# A minibinder for a DUF302 domain-containing protein

The target, a DUF302 domain-containing protein from Desulfuromonadaceae, or possibly one domain of it: MTQAEIYQATTNKTLIDYVAALDGAATRRGFTIHNRGNMAMAETYLAHNLPMPADFDLHMIQVCKPEKSSQSFQANIERAPLMPKFIMVFSKEGATRVRFLAYSKELISALVPGDAQFPESLVQTYAVIREMIDEAL

The starting minibinder, 71 residues long: SRFHAMYAVYKANRKAHREHPGLPNDIVRKIHELFQKFIDLIENEDDEKKQFELAAQFDKELKQIIKDYLQ

The predicted pose of the binder on its target:
Amino acid sequence: MTQAEIYQATTNKTLIDYVAALDGAATRRGFTIHNRGNMAMAETYLAHNLPMPADFDLHMIQVCKPEKSSQSFQANIERAPLMPKFIMVFSKEGATRVRFLAYSKELISALVPGDAQFPESLVQTYAVIREMIDEAL
Amino acid sequence: SRFHAMYAVYKANRKAHREHPGLPNDIVRKIHELFQKFIDLIENEDDEKKQFELAAQFDKELKQIIKDYLQ
Repeated sequence: MTQAEIYQATTNKTLIDYVAALDGAATRRGFTIHNRGNMAMAETYLAHNLPMPADFDLHMIQVCKPEKSSQSFQANIERAPLMPKFIMVFSKEGATRVRFLAYSKELISALVPGDAQFPESLVQTYAVIREMIDEAL
Repeated sequence: SRFHAMYAVYKANRKAHREHPGLPNDIVRKIHELFQKFIDLIENEDDEKKQFELAAQFDKELKQIIKDYLQ
């Protein structure tokens, strides 16, 4: 029984070239990168005077489809804890790595009970996110 | 792309911190405020040539902050 999974992908693109391709793939599907100015965790740590090793390049990329999410929140604000979608991108062992955590339909239903439409709607969004991840590789 | 212009800002910022370790917190905060300003400017700029001009301007102003501190 799997309650959640981490989708994993790898590309030979540099991290910056991958993120640029991901931005394009997301835009073509009506998604935006919501935190475009705050994705790079090294910059967050520099702001706190905590420099990281030179090879630390974790990007936490929040994607959002505004038309869908605005309707989703209006339908049920209790969905909010499950609405953020983050694609993690980092360099490891000479390649760009991509990670995306997604919950099962069953877990979504258990965490947001009484919401008949949300589990299928969110799983469909996860599938679209995996498509943009793959297109950008 | 807009992201490549933003990445030029990231690279300039990381280079400045690498070349000047141990900057005091008030200088780090000034640099971060400048960083946020230019990320926002690039976010709101649709012309790619102007996006890269903004990144170059960030680098210029960043170097000025450090120059002023070191004097």

The site on the target includes helical residues I16, D17, V19, A20 and D23, a loop running through R36 to A40, and helical residues A42, E43, L46 and A47. Target loop residues I33, N49, P51 and M52 and strand residue H59 also belong to it.

All structures here are predictions, and every statement about binding is inferred from them rather than measured. Each candidate is made from, and compared with, the baseline, meaning the best design so far. The first baseline is the starting design, which cannot be placed reliably on the target.

## The binder's first two helices

What follows from R to F at position 14, in helix 1, together with V to L at position 28, in helix 2?

The candidate ranks worse. Neither it nor the starting design has a dependable placement, so contacts cannot explain the difference.

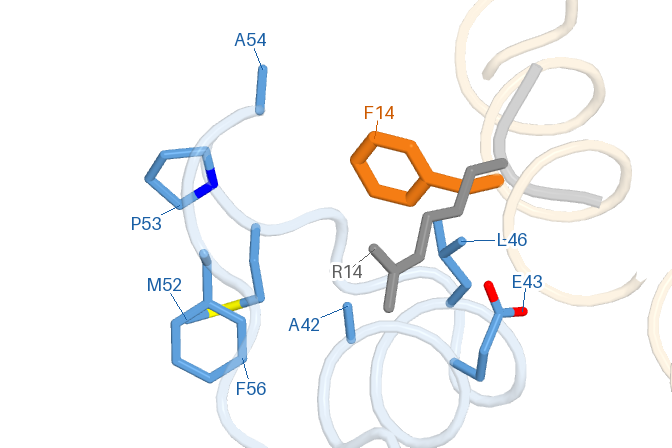
R to F at position 14 is shown near target A42, E43 and L46, with the old side chain gray, the new one orange and target residues blue. Here and below, any dashes link polar atoms that lie close in one sampled model; the text counts only contacts that most of the models share.

How does R to H at position 14 fare alone?

It ranks about the same. Trading the long, positive arginine for a compact ring leaves the placement uncertain, and the starting design remains the baseline.

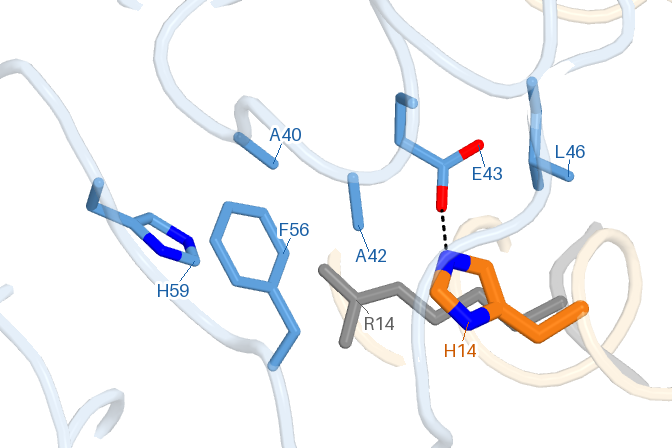
R to H at position 14 appears with target A42, E43 and L46.

What about Y to R at position 10 with F to R at position 35?

This pair is predicted to strengthen binding, and the binder now takes a defined position. On helix 1, R10 hydrogen-bonds to the backbone of target R36 and rests against target A40 and E43. On helix 2, R35 lies against target E43 and forms a salt bridge with it. Positive side chains plausibly suit this acidic spot better than aromatic rings, though neither change is tested alone. Both are carried into the new baseline.

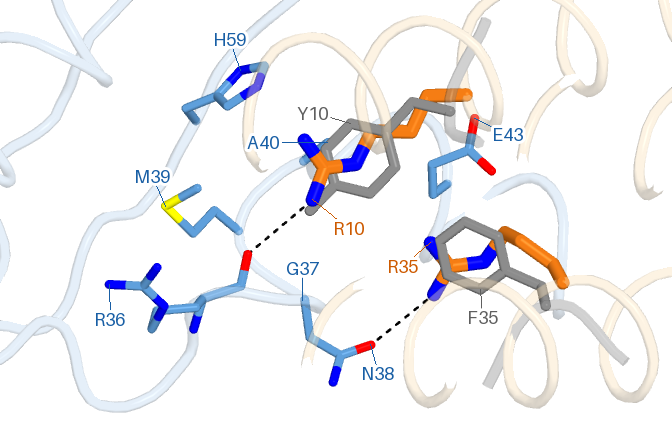
Y to R at position 10 and F to R at position 35 appear with target R36, A40 and E43.

## Around target I16, G37 and A47

What happens when helix 1 takes F to Y at position 3 and R to L at position 14?

Predicted binding is essentially unchanged, and neither change is kept. Binder F3 touches target I16, V19, D23, R36 and M39. Y3 retains I16, V19 and M39, adds A20 and hydrogen-bonds to target H59. L14 keeps R14's contacts with target A42 and L46 and adds E43, but loses the hydrogen bonds to the backbone of target P53 and F56. Elsewhere, binder M6 reaches target R36, while binder H4 loses its hydrogen bond to target D17. The gains and losses may cancel.

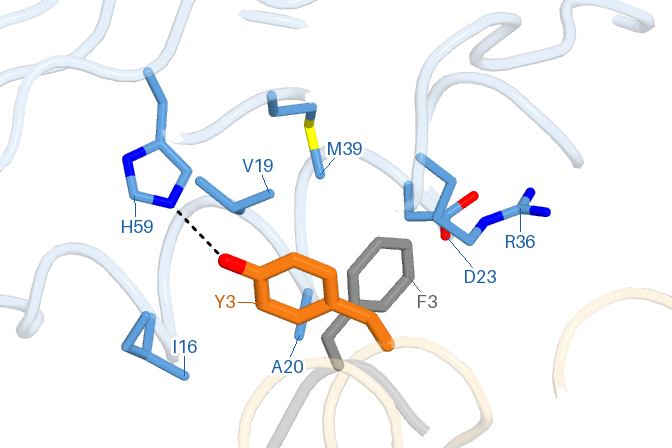
F to Y at position 3 is drawn with target I16, V19, M39 and H59.

Does I to V at position 39, in helix 2, matter?

The ranking hardly moves, so the baseline stays. Both side chains sit against target G37, suggesting that isoleucine's extra carbon is dispensable. A new hydrogen bond from binder R10 to target H59 brings no evident benefit.

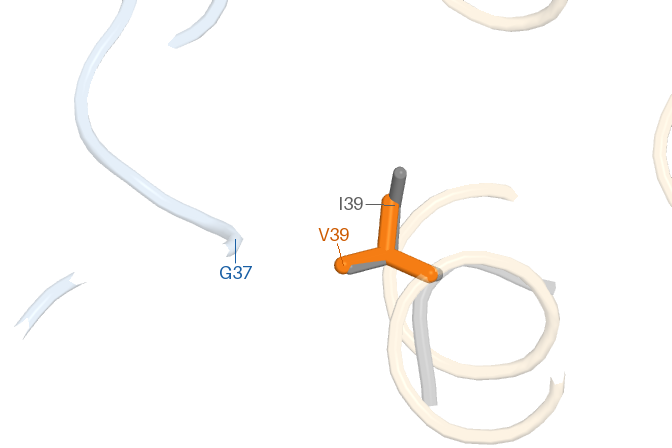
I to V at position 39 is shown beside target G37.

What comes of F to M at position 3 plus Y to R at position 7?

The candidate is expected to be a far weaker binder, and its placement becomes unreliable. In the baseline, both helix 1 rings touch target I16, and F3 also covers target V19 and M39. Removing the rings and adding a charge probably suits this nonpolar patch poorly, but the two effects cannot be separated.

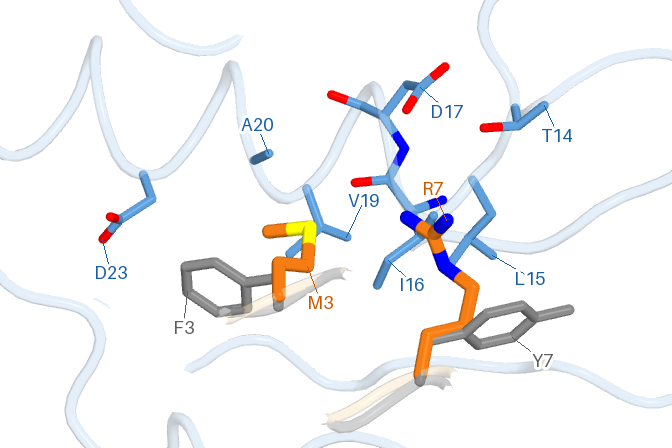
F to M at position 3 and Y to R at position 7 are laid onto the earlier design's pose, near target I16, V19 and A20.

How does V to A at position 28 compare?

It is predicted to weaken binding. Binder V28 nestles against target A47 and N49, whereas the alanine variant has no trustworthy placement. A lone methyl group may be too small to fill that space.

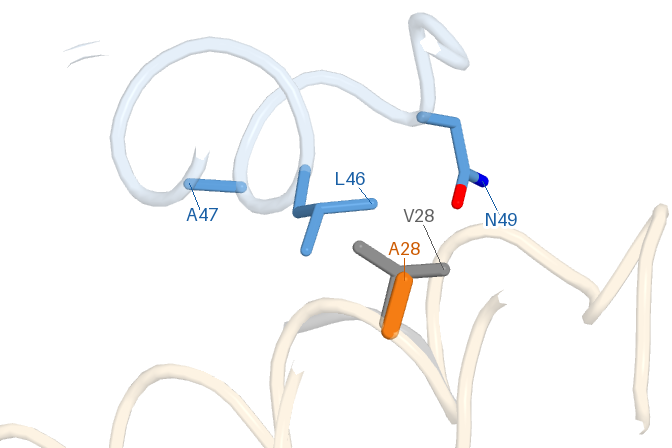
V to A at position 28 appears with target L46, A47 and N49.

## Along the target helix carrying E43 and L46

Suppose the change is R to K at position 10. What then?

The two designs rank about equally, and arginine stays. K10 keeps the contacts with target A40 and E43, and hydrogen-bonds to target H59 instead of the backbone of target R36. Either long, positive side chain appears to serve.

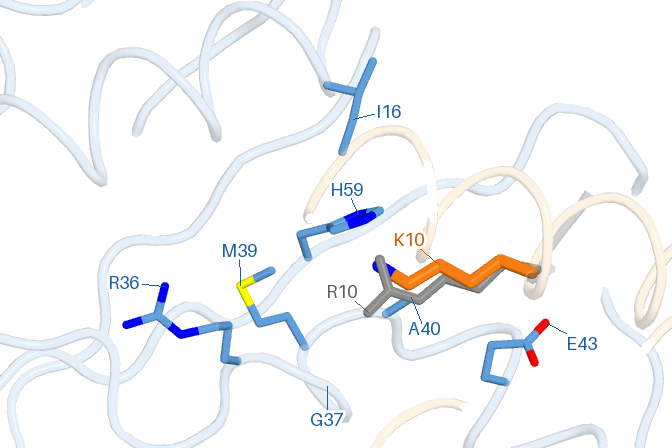
R to K at position 10 is drawn with target R36, A40, E43 and H59.

What is the effect of R to D at position 14 with H to L at position 17?

The candidate ranks far worse and can no longer be positioned with confidence. Both original helix 1 residues touch target L46, and R14 also hydrogen-bonds to the target backbone. Aspartate cannot donate those bonds and may be repelled by target E43, although the change at position 17 could contribute too.

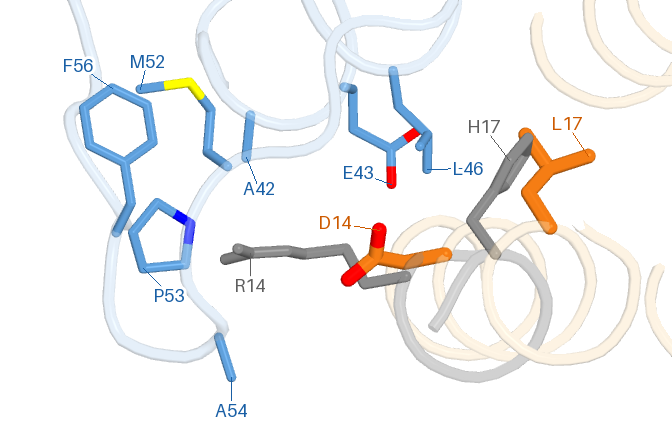
R to D at position 14 and H to L at position 17 appear with target E43, L46, P53 and F56.

Where does R to P at position 35 leave the design?

It is predicted to bind more weakly, with no settled placement. Proline cannot reproduce R35's salt bridge to target E43 and, lacking a backbone amide hydrogen, may also distort helix 2.

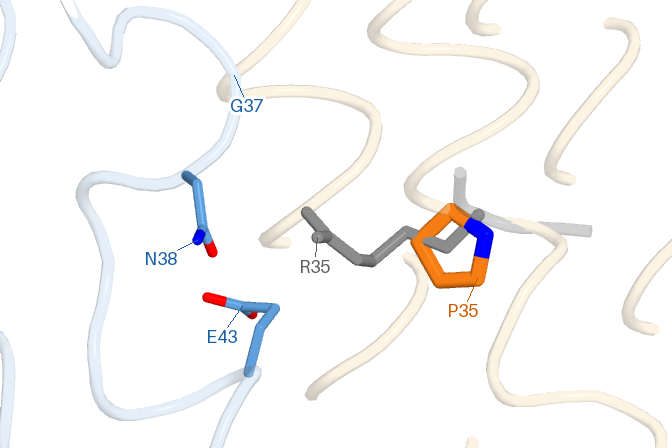
R to P at position 35 is shown near target G37, N38 and E43.

And if R to H at position 14 accompanies R to P at position 35?

The pair ranks far worse, again without a reliable placement. Proline alone costs less, which suggests that histidine adds to the damage, perhaps because it cannot reach the backbone of target P53 and F56 as R14 does. Its earlier neutral result comes from a design with no defined interface to lose.

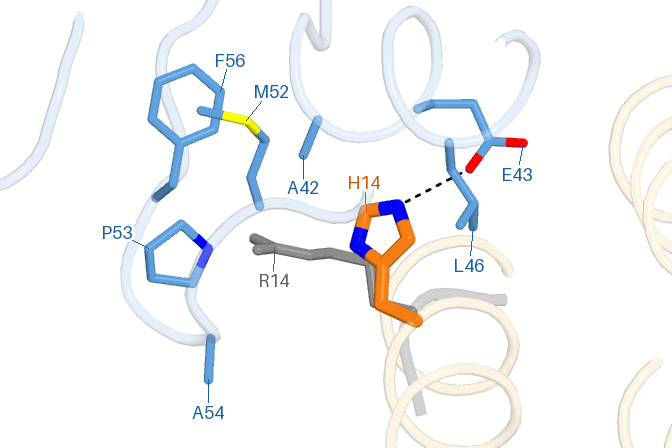
R to H at position 14 is drawn with target A42, L46, P53 and F56.

What does V to L at position 28 do by itself?

A weaker binder is expected, and where it sits becomes uncertain. Since both alanine and leucine rank below valine, the spot beside target A47 and N49 seems sensitive to size and shape.

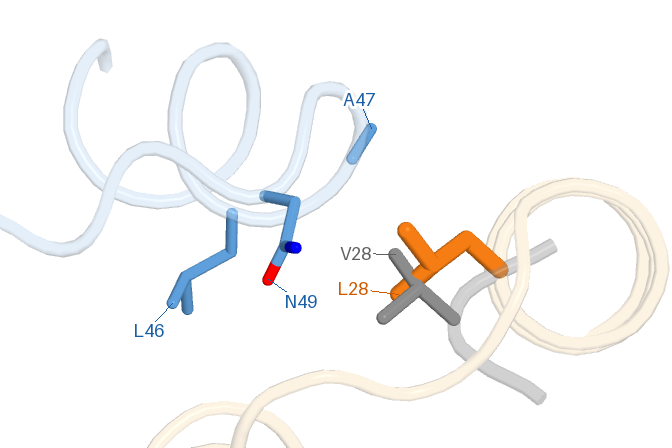
V to L at position 28 appears beside target L46, A47 and N49.

## The binder's N-terminus and both helices

How do H to F at position 4 and E to D at position 43 affect the binder?

Predicted binding stays about level, and the baseline stands. On helix 1, H4 touches target I16 and hydrogen-bonds to target D17. F4 keeps the former contact and trades the bond for contact with target A20, while binder F3 loses target I16. On helix 2, D43 preserves binder E43's salt bridge to target R36, though it no longer packs against that residue. Both positions seem to allow some latitude.

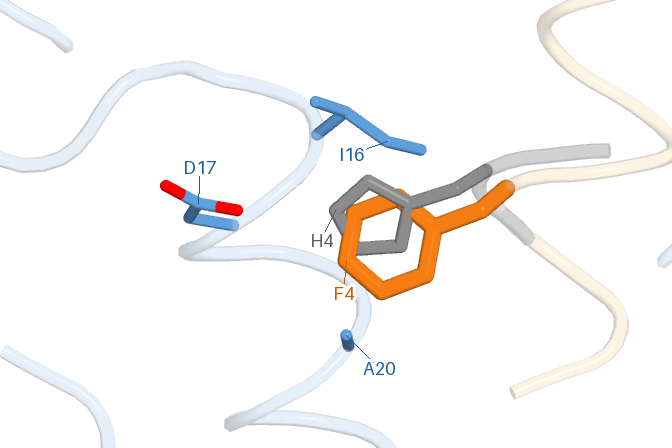
H to F at position 4 is shown with target I16, D17 and A20.

What results from S to E at position 1 combined with H to R at position 32?

Binding is predicted to weaken sharply, and no dependable placement remains. Binder S1, in the terminal loop, only grazes target A20, whereas H32 on helix 2 rests on target A47. A long, charged arginine may fit poorly against that alanine, but the glutamate cannot be ruled out as a cause.

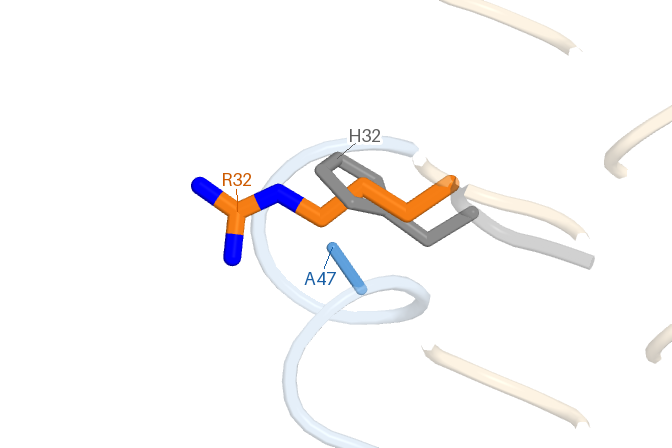
H to R at position 32 is drawn beside target A47.

What does R to E at position 2 bring?

The candidate is predicted to bind far more tightly. R2, at the start of helix 1, holds a positive charge close to target R36, and E2 replaces that likely repulsion with a salt bridge. Binder M6 also gains contact with target G37. These gains apparently outweigh binder F3 losing target I16 and binder E43 losing its salt bridge to target R36. This candidate becomes the baseline.

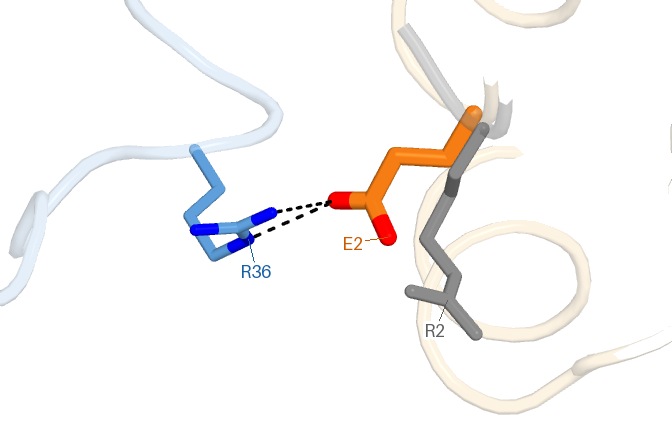
R to E at position 2 appears with target R36.

How does R to Y at position 14 fare alongside I to V at position 39?

The candidate ranks better, and both changes are kept. Like R14, Y14 lies against target A42 and L46. It touches target P51 in place of A54, and its hydrogen bonds go to the backbone of target A42 and M52 instead of P53 and F56. V39 still meets target G37, while binder M6 gains target R36 and binder N13 gains target L46. Because valine alone is neutral on an earlier baseline, tyrosine is the likelier contributor, perhaps by combining a broad ring with a hydrogen-bonding hydroxyl.

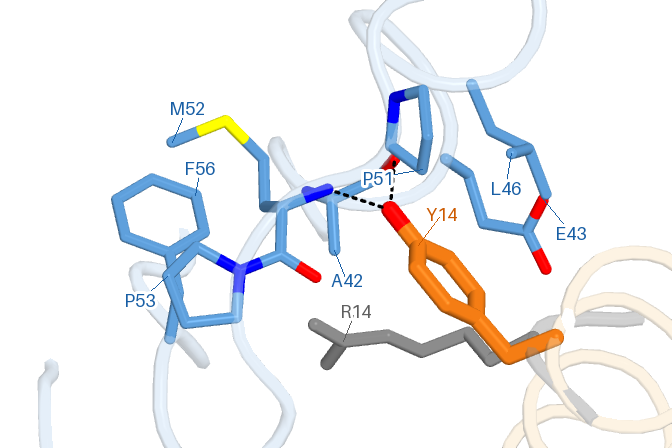
R to Y at position 14 is shown with target A42, L46, P51 and M52.

## The whole interface

The best design carries R to E at position 2, Y to R at position 10, R to Y at position 14, F to R at position 35 and I to V at position 39. It ranks far better than the start and has a confidently predicted interface.

Its sequence: SEFHAMYAVRKANYKAHREHPGLPNDIVRKIHELRQKFVDLIENEDDEKKQFELAAQFDKELKQIIKDYLQ

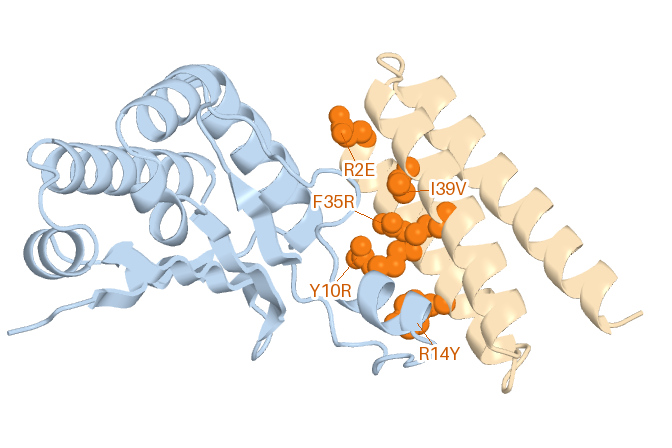
The final complex is shown with the target pale blue, the binder pale orange and side chains that differ from the start as orange spheres.

The predictions favor a binder that complements the target's charges: an acidic residue at position 2 facing target R36, and long, positive side chains at positions 10 and 35 around target E43. Arginine and lysine do about equally well at position 10.

They also favor aromatic rings at positions 3 and 7 over the patch formed by target I16, V19 and M39, tyrosine at position 14 beside target L46, and valine at position 28 against target A47 and N49. Position 39 accepts valine or isoleucine. Binder H17 and H32 appear worth keeping, though the evidence comes only from paired changes.

The predictions argue against a positive charge at position 2, proline at position 35, and alanine or leucine at position 28. Less certainly, they also disfavor arginine at position 7 and aspartate or histidine at position 14.